Designing a minibinder against a DUF1795 protein from Trinickia symbiotica

This site asks a binder to cover a partly greasy surface while satisfying the polar groups in and around it. The target, a DUF1795 domain-containing protein from Trinickia symbiotica, offers strands that mix valine and leucine with serine and threonine, while the neighboring helices and loops bring arginines and glutamines. Covering such groups strips away their water, so the binder needs to supply hydrogen bonds or opposite charges in return. All structures and outcomes here come from a structural model, so they are plausible predictions that no measurement has verified.

Target sequence: MDYAINEGTFTLPDTAIDRTVNAILVNLGPGGLSLVVSREPLQVEESEEAFIDRQLKAAARQVPSFKEVARRAVTVGVEKLPGTQIDLVLEQSGATLHQLQTVFRVGGDRMVVMTLTCAKPLDAEQIAFAQQMLDSFAPRSRAIG

Starting binder sequence: GKRIRVPRRDAQSVLALQVTLLLHYAERKDLQFTIEVEDDPESDDADIYIDTRPYTEEEWRRR

Folding the sequences together gives this model.
């Protein structure tokens, strides 16, 4: 299969498993704001809601303090894709991490999870950035892979 | 290092979680980290291996 990264493309076997995670230190405002982007296909006959619940359950098994605080419907990007945005908290080494996670589907079955994380509650500037970032999302052509 | 064993279907989401935790842990401690995912050929599980270490003096100069 043809595989694309920001710098170009190359050929991989069709059996390759893509475990790409994008990890970005945004560092806007206090608390070391980070962005982690993950993607994976829905399981057979899995709804988006079931996917969200499965991945949150897996997180809670890894981190006992992991907790969903709120959940809301949102739209993502220039095409106004339907998505779910979730407020999450967890404790790490005596600090509370605050997450704003947005989950949406691109194409047939590819789930995208964009997670902003901060060691403090997100302030107004950070929330405004999150909204602007999500509004700017534009799906790529399927021909690129 | 740390070894996390999960069902394969959960490996991607747990990997993303661990990367997030490492960003907020290792950056604050000036540590570098490695993370590796390995499928178990004899089960429907995967292993996530995490290691953190300080930078060497040579690595500090290049940073």
């Amino acid at each position: 299969m043809d595989y694309a990264i920001n710098e170009g493309t190359f050929t991989l076997p069709d059996t390759a498993i893509d475990r790409t995670v994008n990890a970005i230190l945004v560092n806007l405002g206090p608390g070391g704001l980070s962005l982690v982007v993950s993607r994976e296909p829905l399981q057979v006959e899995e709804s988006e809601e079931a996917f969200i619940d499965r991945q949150l359950k897996a997180a809670a098994r890894q981190v006992p303090s992991f907790k969903e605080v709120a959940r809301r419907a949102v739209t993502v990007g220039v095409e106004k894709l339907p998505g779910t945005q979730i407020d999450l908290v967890l404790e790490q080494s005596g600090a509370t991490l605050h997450q704003l996670q947005t989950v949406f589907r691109v194409g047939g079955d590819r789930m995208v999870v964009m997670t902003l994380t901060c060691a403090k509650p997100l302030d107004a500037e950070q929330i405004a950035f999150a909204q602007q970032m999500l509004d700017s999302f534009a799906p790529r052509s399927r021909a690129i892979g | 290092g740390k070894r996390i064993r999960v069902p394969r279907r959960d490996a991607q989401s747990v990997l993303a979680l661990q990367v997030t935790l490492l960003l907020h842990y290792a950056e604050r401690k000036d540590l570098q980290f490695t993370i590796e995912v390995e499928d178990d050929p004899e089960s429907d599980d995967a292993d996530i291996y995490i290691d953190t270490r300080p930078y060497t003096e040579e690595e500090w100069r290049r940073r």

The 63-residue binder lays its first helix across the site. Near the start of that helix, D10 forms a salt bridge with target R54, and Q12 hydrogen bonds to target S38 and the backbone of target T20. Further along, binder L15, L17, V19 and L23 provide nonpolar contact, and H24 reaches target S34 and T117. Each variant is made from the running best and compared with it, beginning with this design.

The swaps L22A and Y49F are together predicted to boost binding. One shortens a leucine in the first helix and the other removes a hydroxyl in the third strand, and neither position holds a contact with the target before or after. Elsewhere, binder R28 gains hydrogen bonds to the side chain and backbone of target Q92, while binder L21 stops resting against that glutamine. The helix may be settling differently, though neither swap can be credited alone. Both are carried forward.

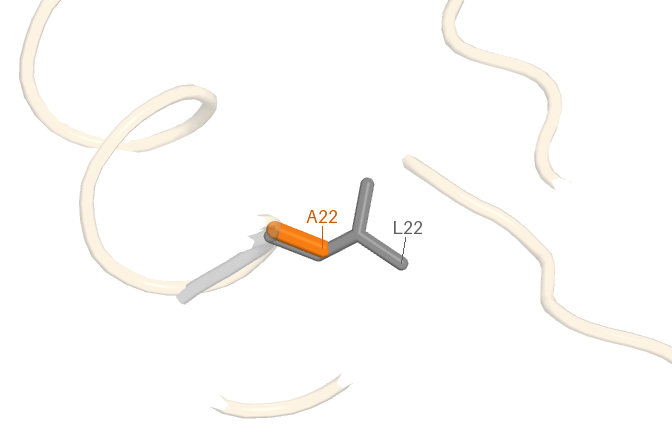
L22A, with no target residue close enough to draw; in the close-ups, old side chains are gray, new ones orange and target residues blue. Only one of the repeated predictions is pictured each time, with dashes for its possible hydrogen bonds; some don't hold up in repeat predictions, and the text doesn't count them.

With Q12E and Q32Y, the design is far less likely to bind, by the model. Glutamate at binder position 12 gains a salt bridge with target R19, but loses the hydrogen bonds to target T20 and S38 and sits close to the negative target E40. Glutamine's amide can donate hydrogen bonds and a carboxylate cannot, which may be the trouble. Position 32, in the binder's second strand, has no lasting target contact either way.

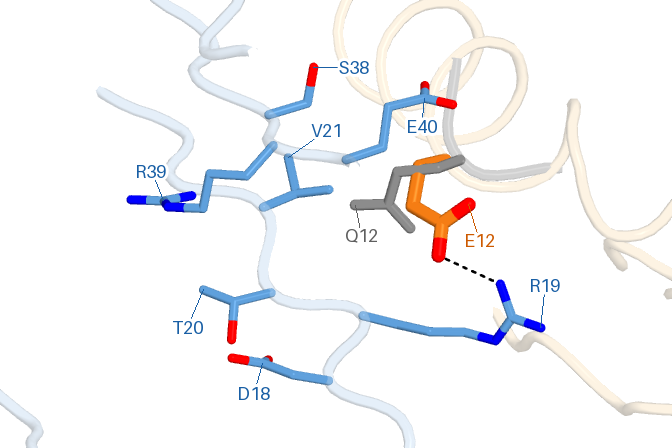
Q12E among target R19, T20, S38 and E40.

The next variant combines L17I, T20N and R28Y in the first helix and is predicted to diminish binding sharply. Isoleucine keeps the leucine's contact with target A59 but loses target Q62, and tyrosine gives up the arginine's hydrogen bonds to target Q92. The asparagine looks attractive: where threonine lay against target T117, it hydrogen bonds to target T117 and Q99 and touches V36. Those gains apparently fail to repay the losses, or the cost of burying an amide.

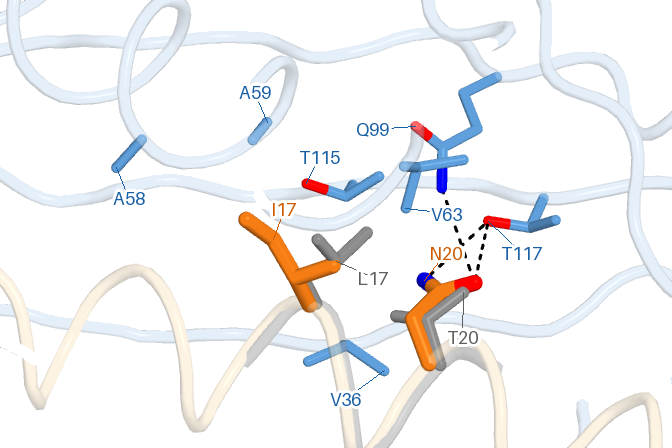
T20N and L17I with target V36, A59, Q99 and T117.

Changing the start of the helix with R9Q and D10A is predicted to be very harmful. In the running best, binder D10 pairs with target R54 and R61, while binder R9 lies against target Q43 and R54 and hydrogen bonds to R54 through its own backbone. The model cannot place the variant reliably, so its new contacts are unknown. Losing an acid between two arginines is a plausible cause, although the swaps are not tested separately.

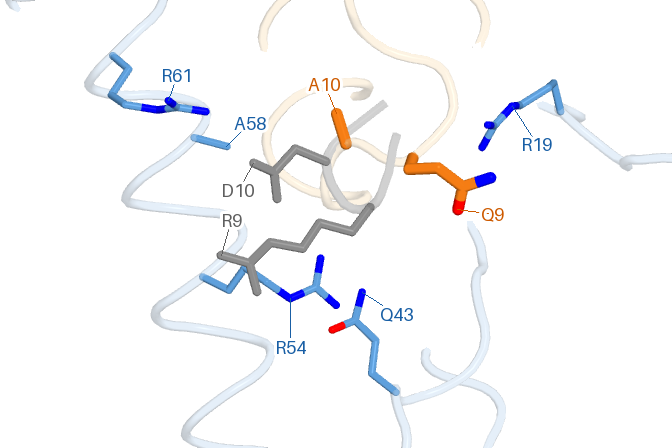
D10A and R9Q laid onto the earlier design's pose, near target Q43, R54, A58 and R61.

V6P, R9A and V14F make binding much less likely, by the model. Binder V6, in the first strand, had only grazed target Q62, while V14 sat against it, and no trustworthy arrangement emerges after the swaps. Proline removes a backbone hydrogen bond donor from a strand, alanine lacks the long side chain that reached target Q43 and R54, and phenylalanine may be too bulky. Any of these could contribute.

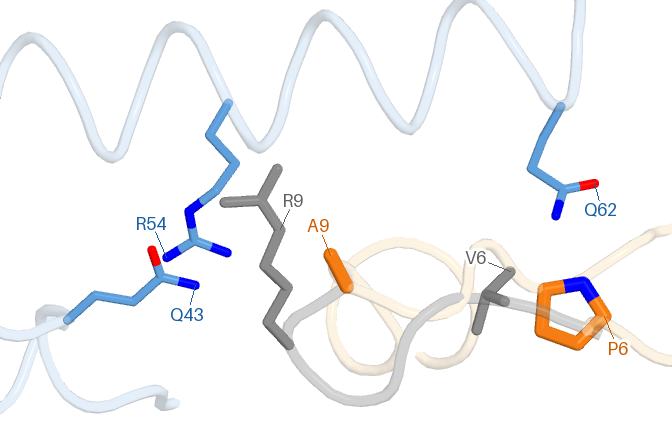
R9A and V6P with target Q43, R54 and Q62.

For D10L, L21S and V37A, the prediction is a large loss of binding, and the model settles on no dependable complex. Leucine cannot replace binder D10's salt bridges with target R54 and R61, which again suggests that the acid matters. Binder L21 had bonded to target Q92 through its backbone, as serine could in principle do too, and binder V37 had only brushed target R19. Shrinking either could still disturb the binder's own fold.

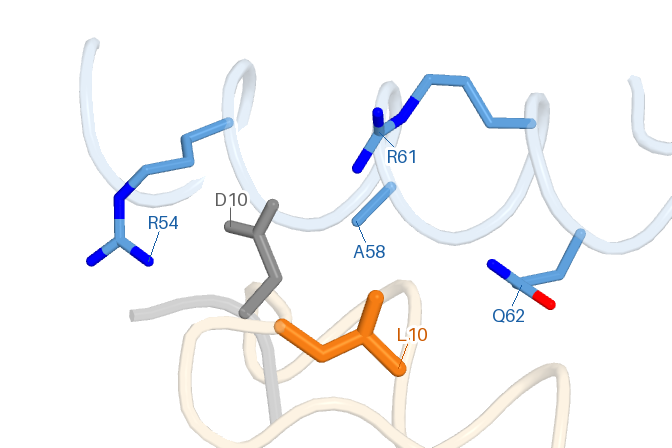
D10L laid onto the earlier design's pose, beside target R54, A58, R61 and Q62.

The pair I4V and H24N is predicted to be helpful. Histidine had hydrogen bonded to target S34 and the backbone of T117, and also touched target L97 and C118. The smaller asparagine keeps just the S34 bond and a contact with T117, but binder V19, L23 and E27 now reach target V36, S34 and L25, respectively. A compact polar residue may let the helix lie closer to the strands. Binder position 4 skims target Q62 both before and after, and its share of the gain is unknown. Both swaps join the running best.

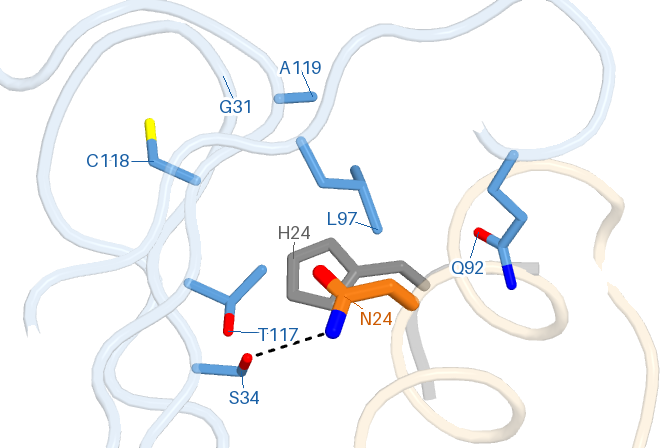
H24N with target S34, L97, T117 and C118.

A variant carrying E27A, D45G and D47Y is less likely to bind, by the model. Alanine loses the glutamate's contact with target L25, and neighboring binder R28 comes away from target A95. Binder positions 45, in a loop, and 47, in the third strand, make no regular contact with the target in either form, so any effect of theirs probably comes through the fold or the overall charge.

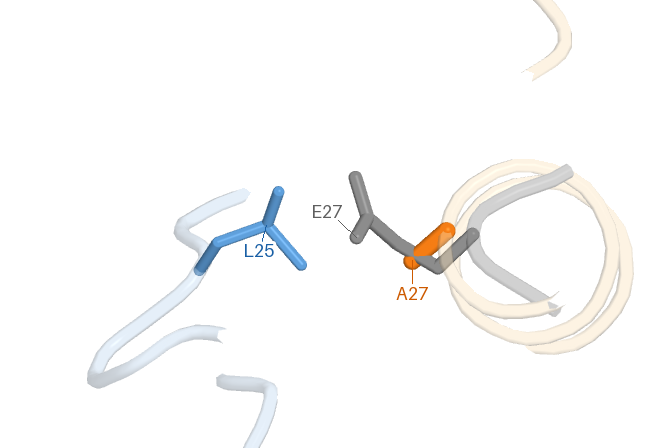
E27A beside target L25.

Enlarging two helix residues with A16L and V19M is predicted to diminish binding. Binder A16 had made only glancing contact with the target, whereas leucine presses on target V36, S38 and V113. Methionine keeps the valine's contacts with target V21 and V36 and adds A23. Binder L17 and L21 gain contacts too, though R28 loses target A95. More contact does not guarantee a better fit, and the extra bulk may crowd the underside of the helix.

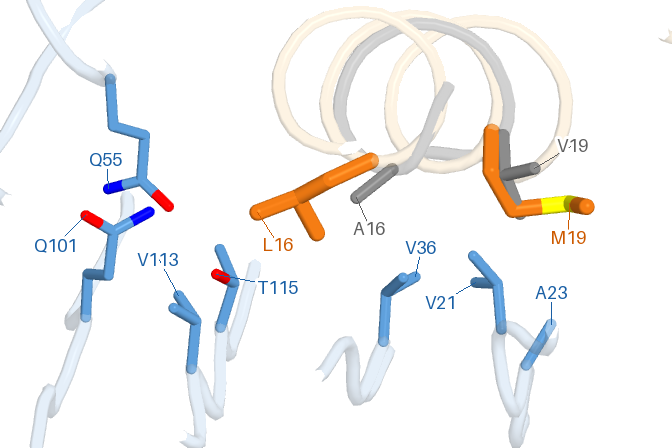
A16L and V19M with target V21, A23, V36 and V113.

R8Y with I48V is predicted to be strongly harmful, and the variant's position on the target becomes uncertain. Binder R8 had been near the like-charged target R19, so replacing it might have been expected to relieve repulsion. Binder I48, in the third strand, had no consistent target contact. The contacts do not explain this result.

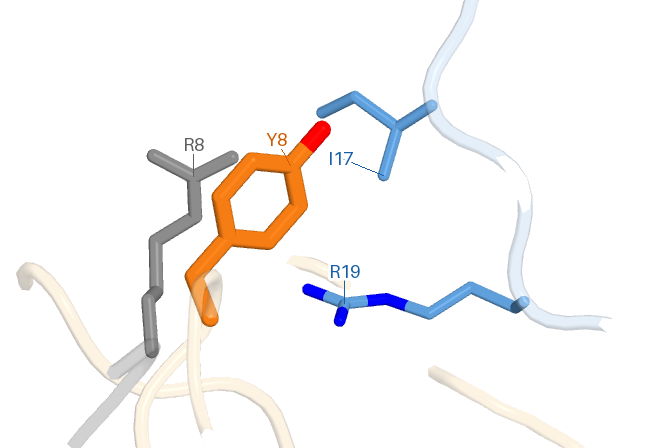
R8Y laid onto the earlier design's pose, with target I17 and R19.

By the model, V6A and R28F leave the design far less likely to bind. Position 6 stays in faint contact with target Q62. Phenylalanine, however, keeps neither the arginine's hydrogen bonds to target Q92 nor its contact with A95, and binder Y25 also parts from target Q92 and S93. As with the earlier tyrosine, a ring seems a poor substitute for a flexible hydrogen bond donor at position 28.

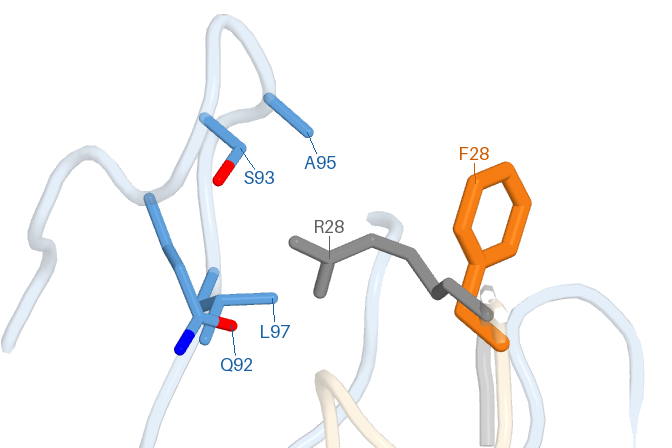
R28F with target Q92, S93, A95 and L97.

Combining S13A with A16L is predicted to be harmful. Binder position 13 touches target Q55 as either serine or alanine, and L16 again reaches target V36, S38 and V113. Several other binder leucines gain contacts, but D10 loses its salt bridge with target R54, and R28 leaves target A95. One reading is that bulk in the middle of the helix disturbs contacts toward both ends.

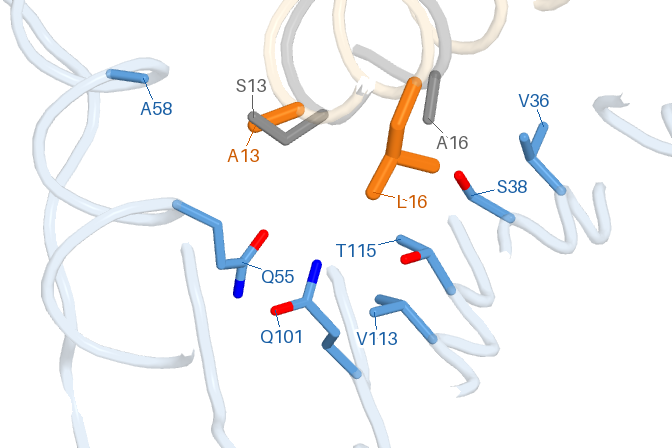
A16L and S13A with target V36, S38, Q55 and V113.

With Q12T and R28E, binding is predicted to diminish. Threonine hydrogen bonds to target R19 and still touches E40, but lacks the glutamine's bonds to target T20 and S38, perhaps because it is too short. Glutamate at 28 retains none of the arginine's hold on target Q92 and A95, and binder Y25 loses target S93. Both swaps remove hydrogen bonds, so the cost cannot be assigned to one.

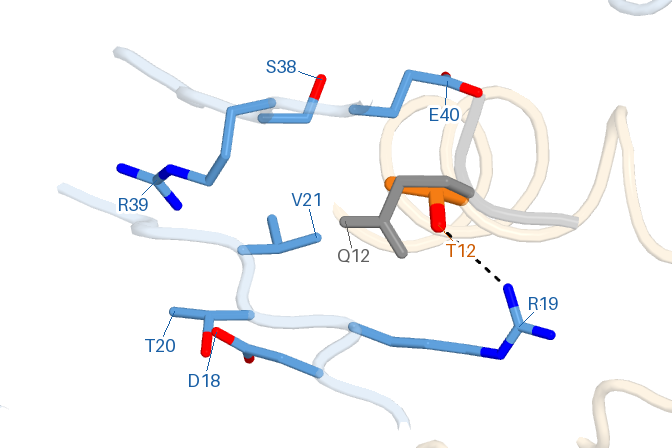
Q12T among target R19, T20, S38 and E40.

The set E27A, T34S and W60Y is predicted to be harmless, with no clear gain, so the running best stays as it is. The contact between position 27 and target L25 becomes marginal, and binder R28 loses target A95. Binder positions 34 and 60, in the second strand and second helix, do not engage the target. Both weakened contacts thus look dispensable, which hints that D45G or D47Y accounts for the earlier setback involving E27A.

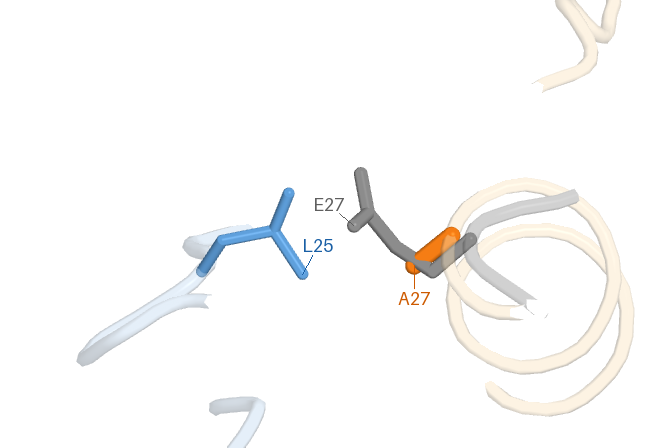
E27A and the nearby target L25.

Together, R8I, R9Q and A11S, all near the start of the first helix, are predicted to be very harmful. Binder R8 had been close to target R19, which binder A11 just grazed, while binder R9 had rested on target Q43 and bonded to target R54 through its own backbone. The model finds no convincing placement for the variant, so the new contacts are unknown. Removing two arginines near like charges might seem favorable, yet every variant that replaces either one fares badly. They may help hold this end of the helix in shape, though the contacts alone do not establish a cause.

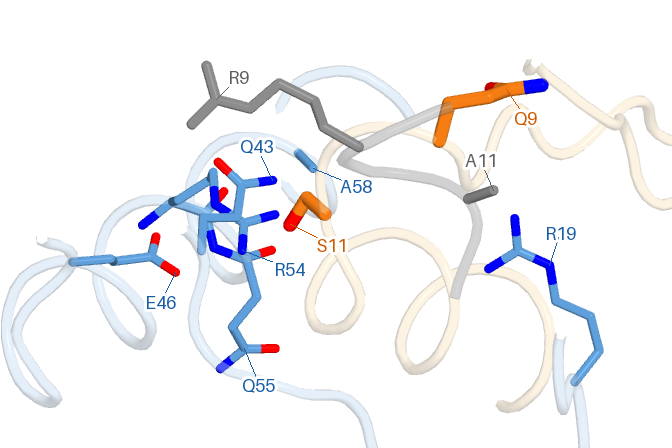
R9Q and A11S laid onto the earlier design's pose, near target R19, Q43, R54 and Q55.

With E38V, A46D and P54F, the design is more likely to bind, by the model. These binder positions lie in the second strand, a loop and the third strand, and none has a persistent target contact before or after. The one change at the interface is that binder R8 no longer sits close to target R19. Less repulsion may help, and valine and phenylalanine generally suit strands better than glutamate and proline, but both explanations are inferences. All three swaps are carried forward.

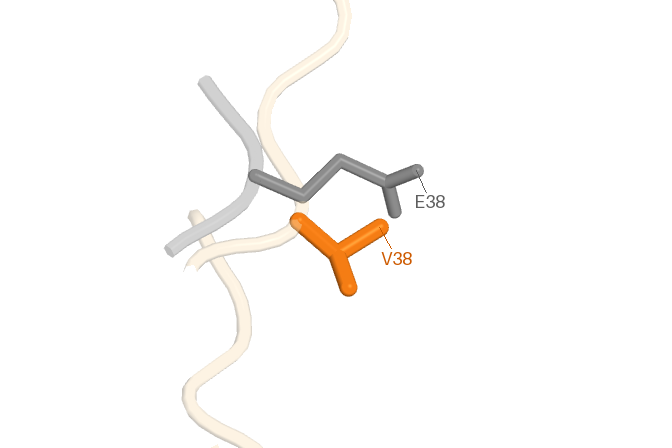
E38V, with no target residue close enough to draw.

Making V14I, A16L and L17K in the middle of the helix is predicted to diminish binding greatly. Binder V14 and L17 had both rested on target Q62, with L17 also covering A59, and the variant yields no reliable placement. Lysine would bring a charge into that packed spot, and leucine at 16 repeats a swap already seen in poorer variants, though their separate effects are unresolved.

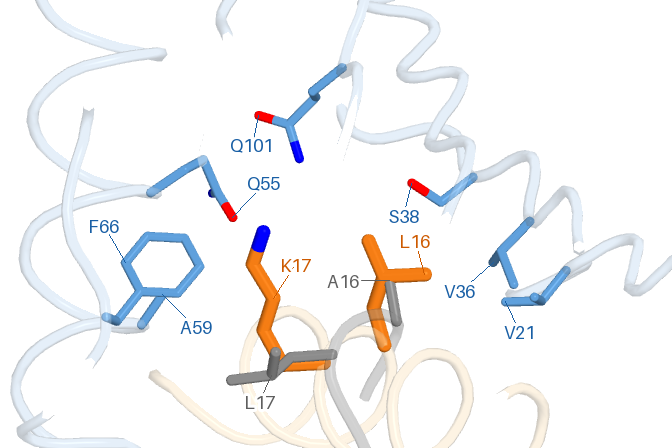
L17K and A16L with target V36, S38, Q55 and A59.

The best design overall carries I4V, L22A, H24N, E38V, A46D, Y49F and P54F, and by the model it is far more likely to bind than the starting design.

Final binder sequence: GKRVRVPRRDAQSVLALQVTLALNYAERKDLQFTIEVVDDPESDDDDIFIDTRFYTEEEWRRR

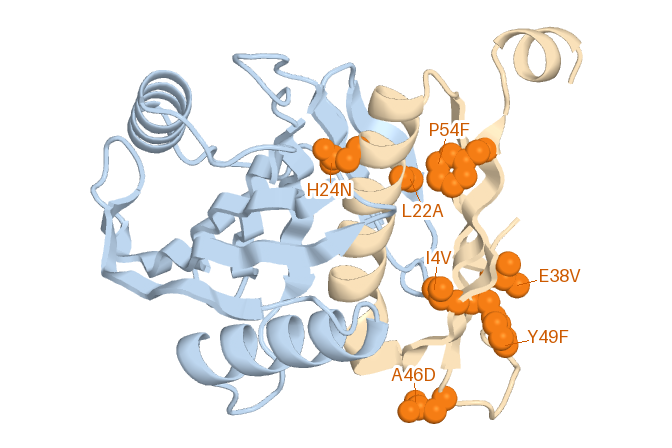
The whole final complex, with the target pale blue, the binder pale orange and the side chains that differ from the start as orange spheres.

For this target, the predictions favor a helix with a mostly nonpolar middle and polar anchors toward each end. At one end, they favor an acid at binder position 10 for target R54 and R61, and glutamine at 12 to bond with the backbone of target T20, while binder D39 pairs with target R19 from a loop. At the other, they favor a compact hydrogen bonding residue at 24 for target S34, and arginine at 28 for target Q92. In between, binder V14 and L17 meet the target's helical side, while L15, V19, T20 and L23 cover the patch around target V21, V36, T117 and L25, with alanine kept at 16.

The changes to avoid, all judged from combined swaps, are removing the acid at 10, replacing Q12 or R28, adding bulk at 16 and placing a charge at 17. Variants that replace binder R8 or R9 also fare badly, despite the target arginines nearby. Most of the retained swaps make no direct contact with the target, so the predictions also favor tuning the scaffold behind the helix while keeping its anchors intact.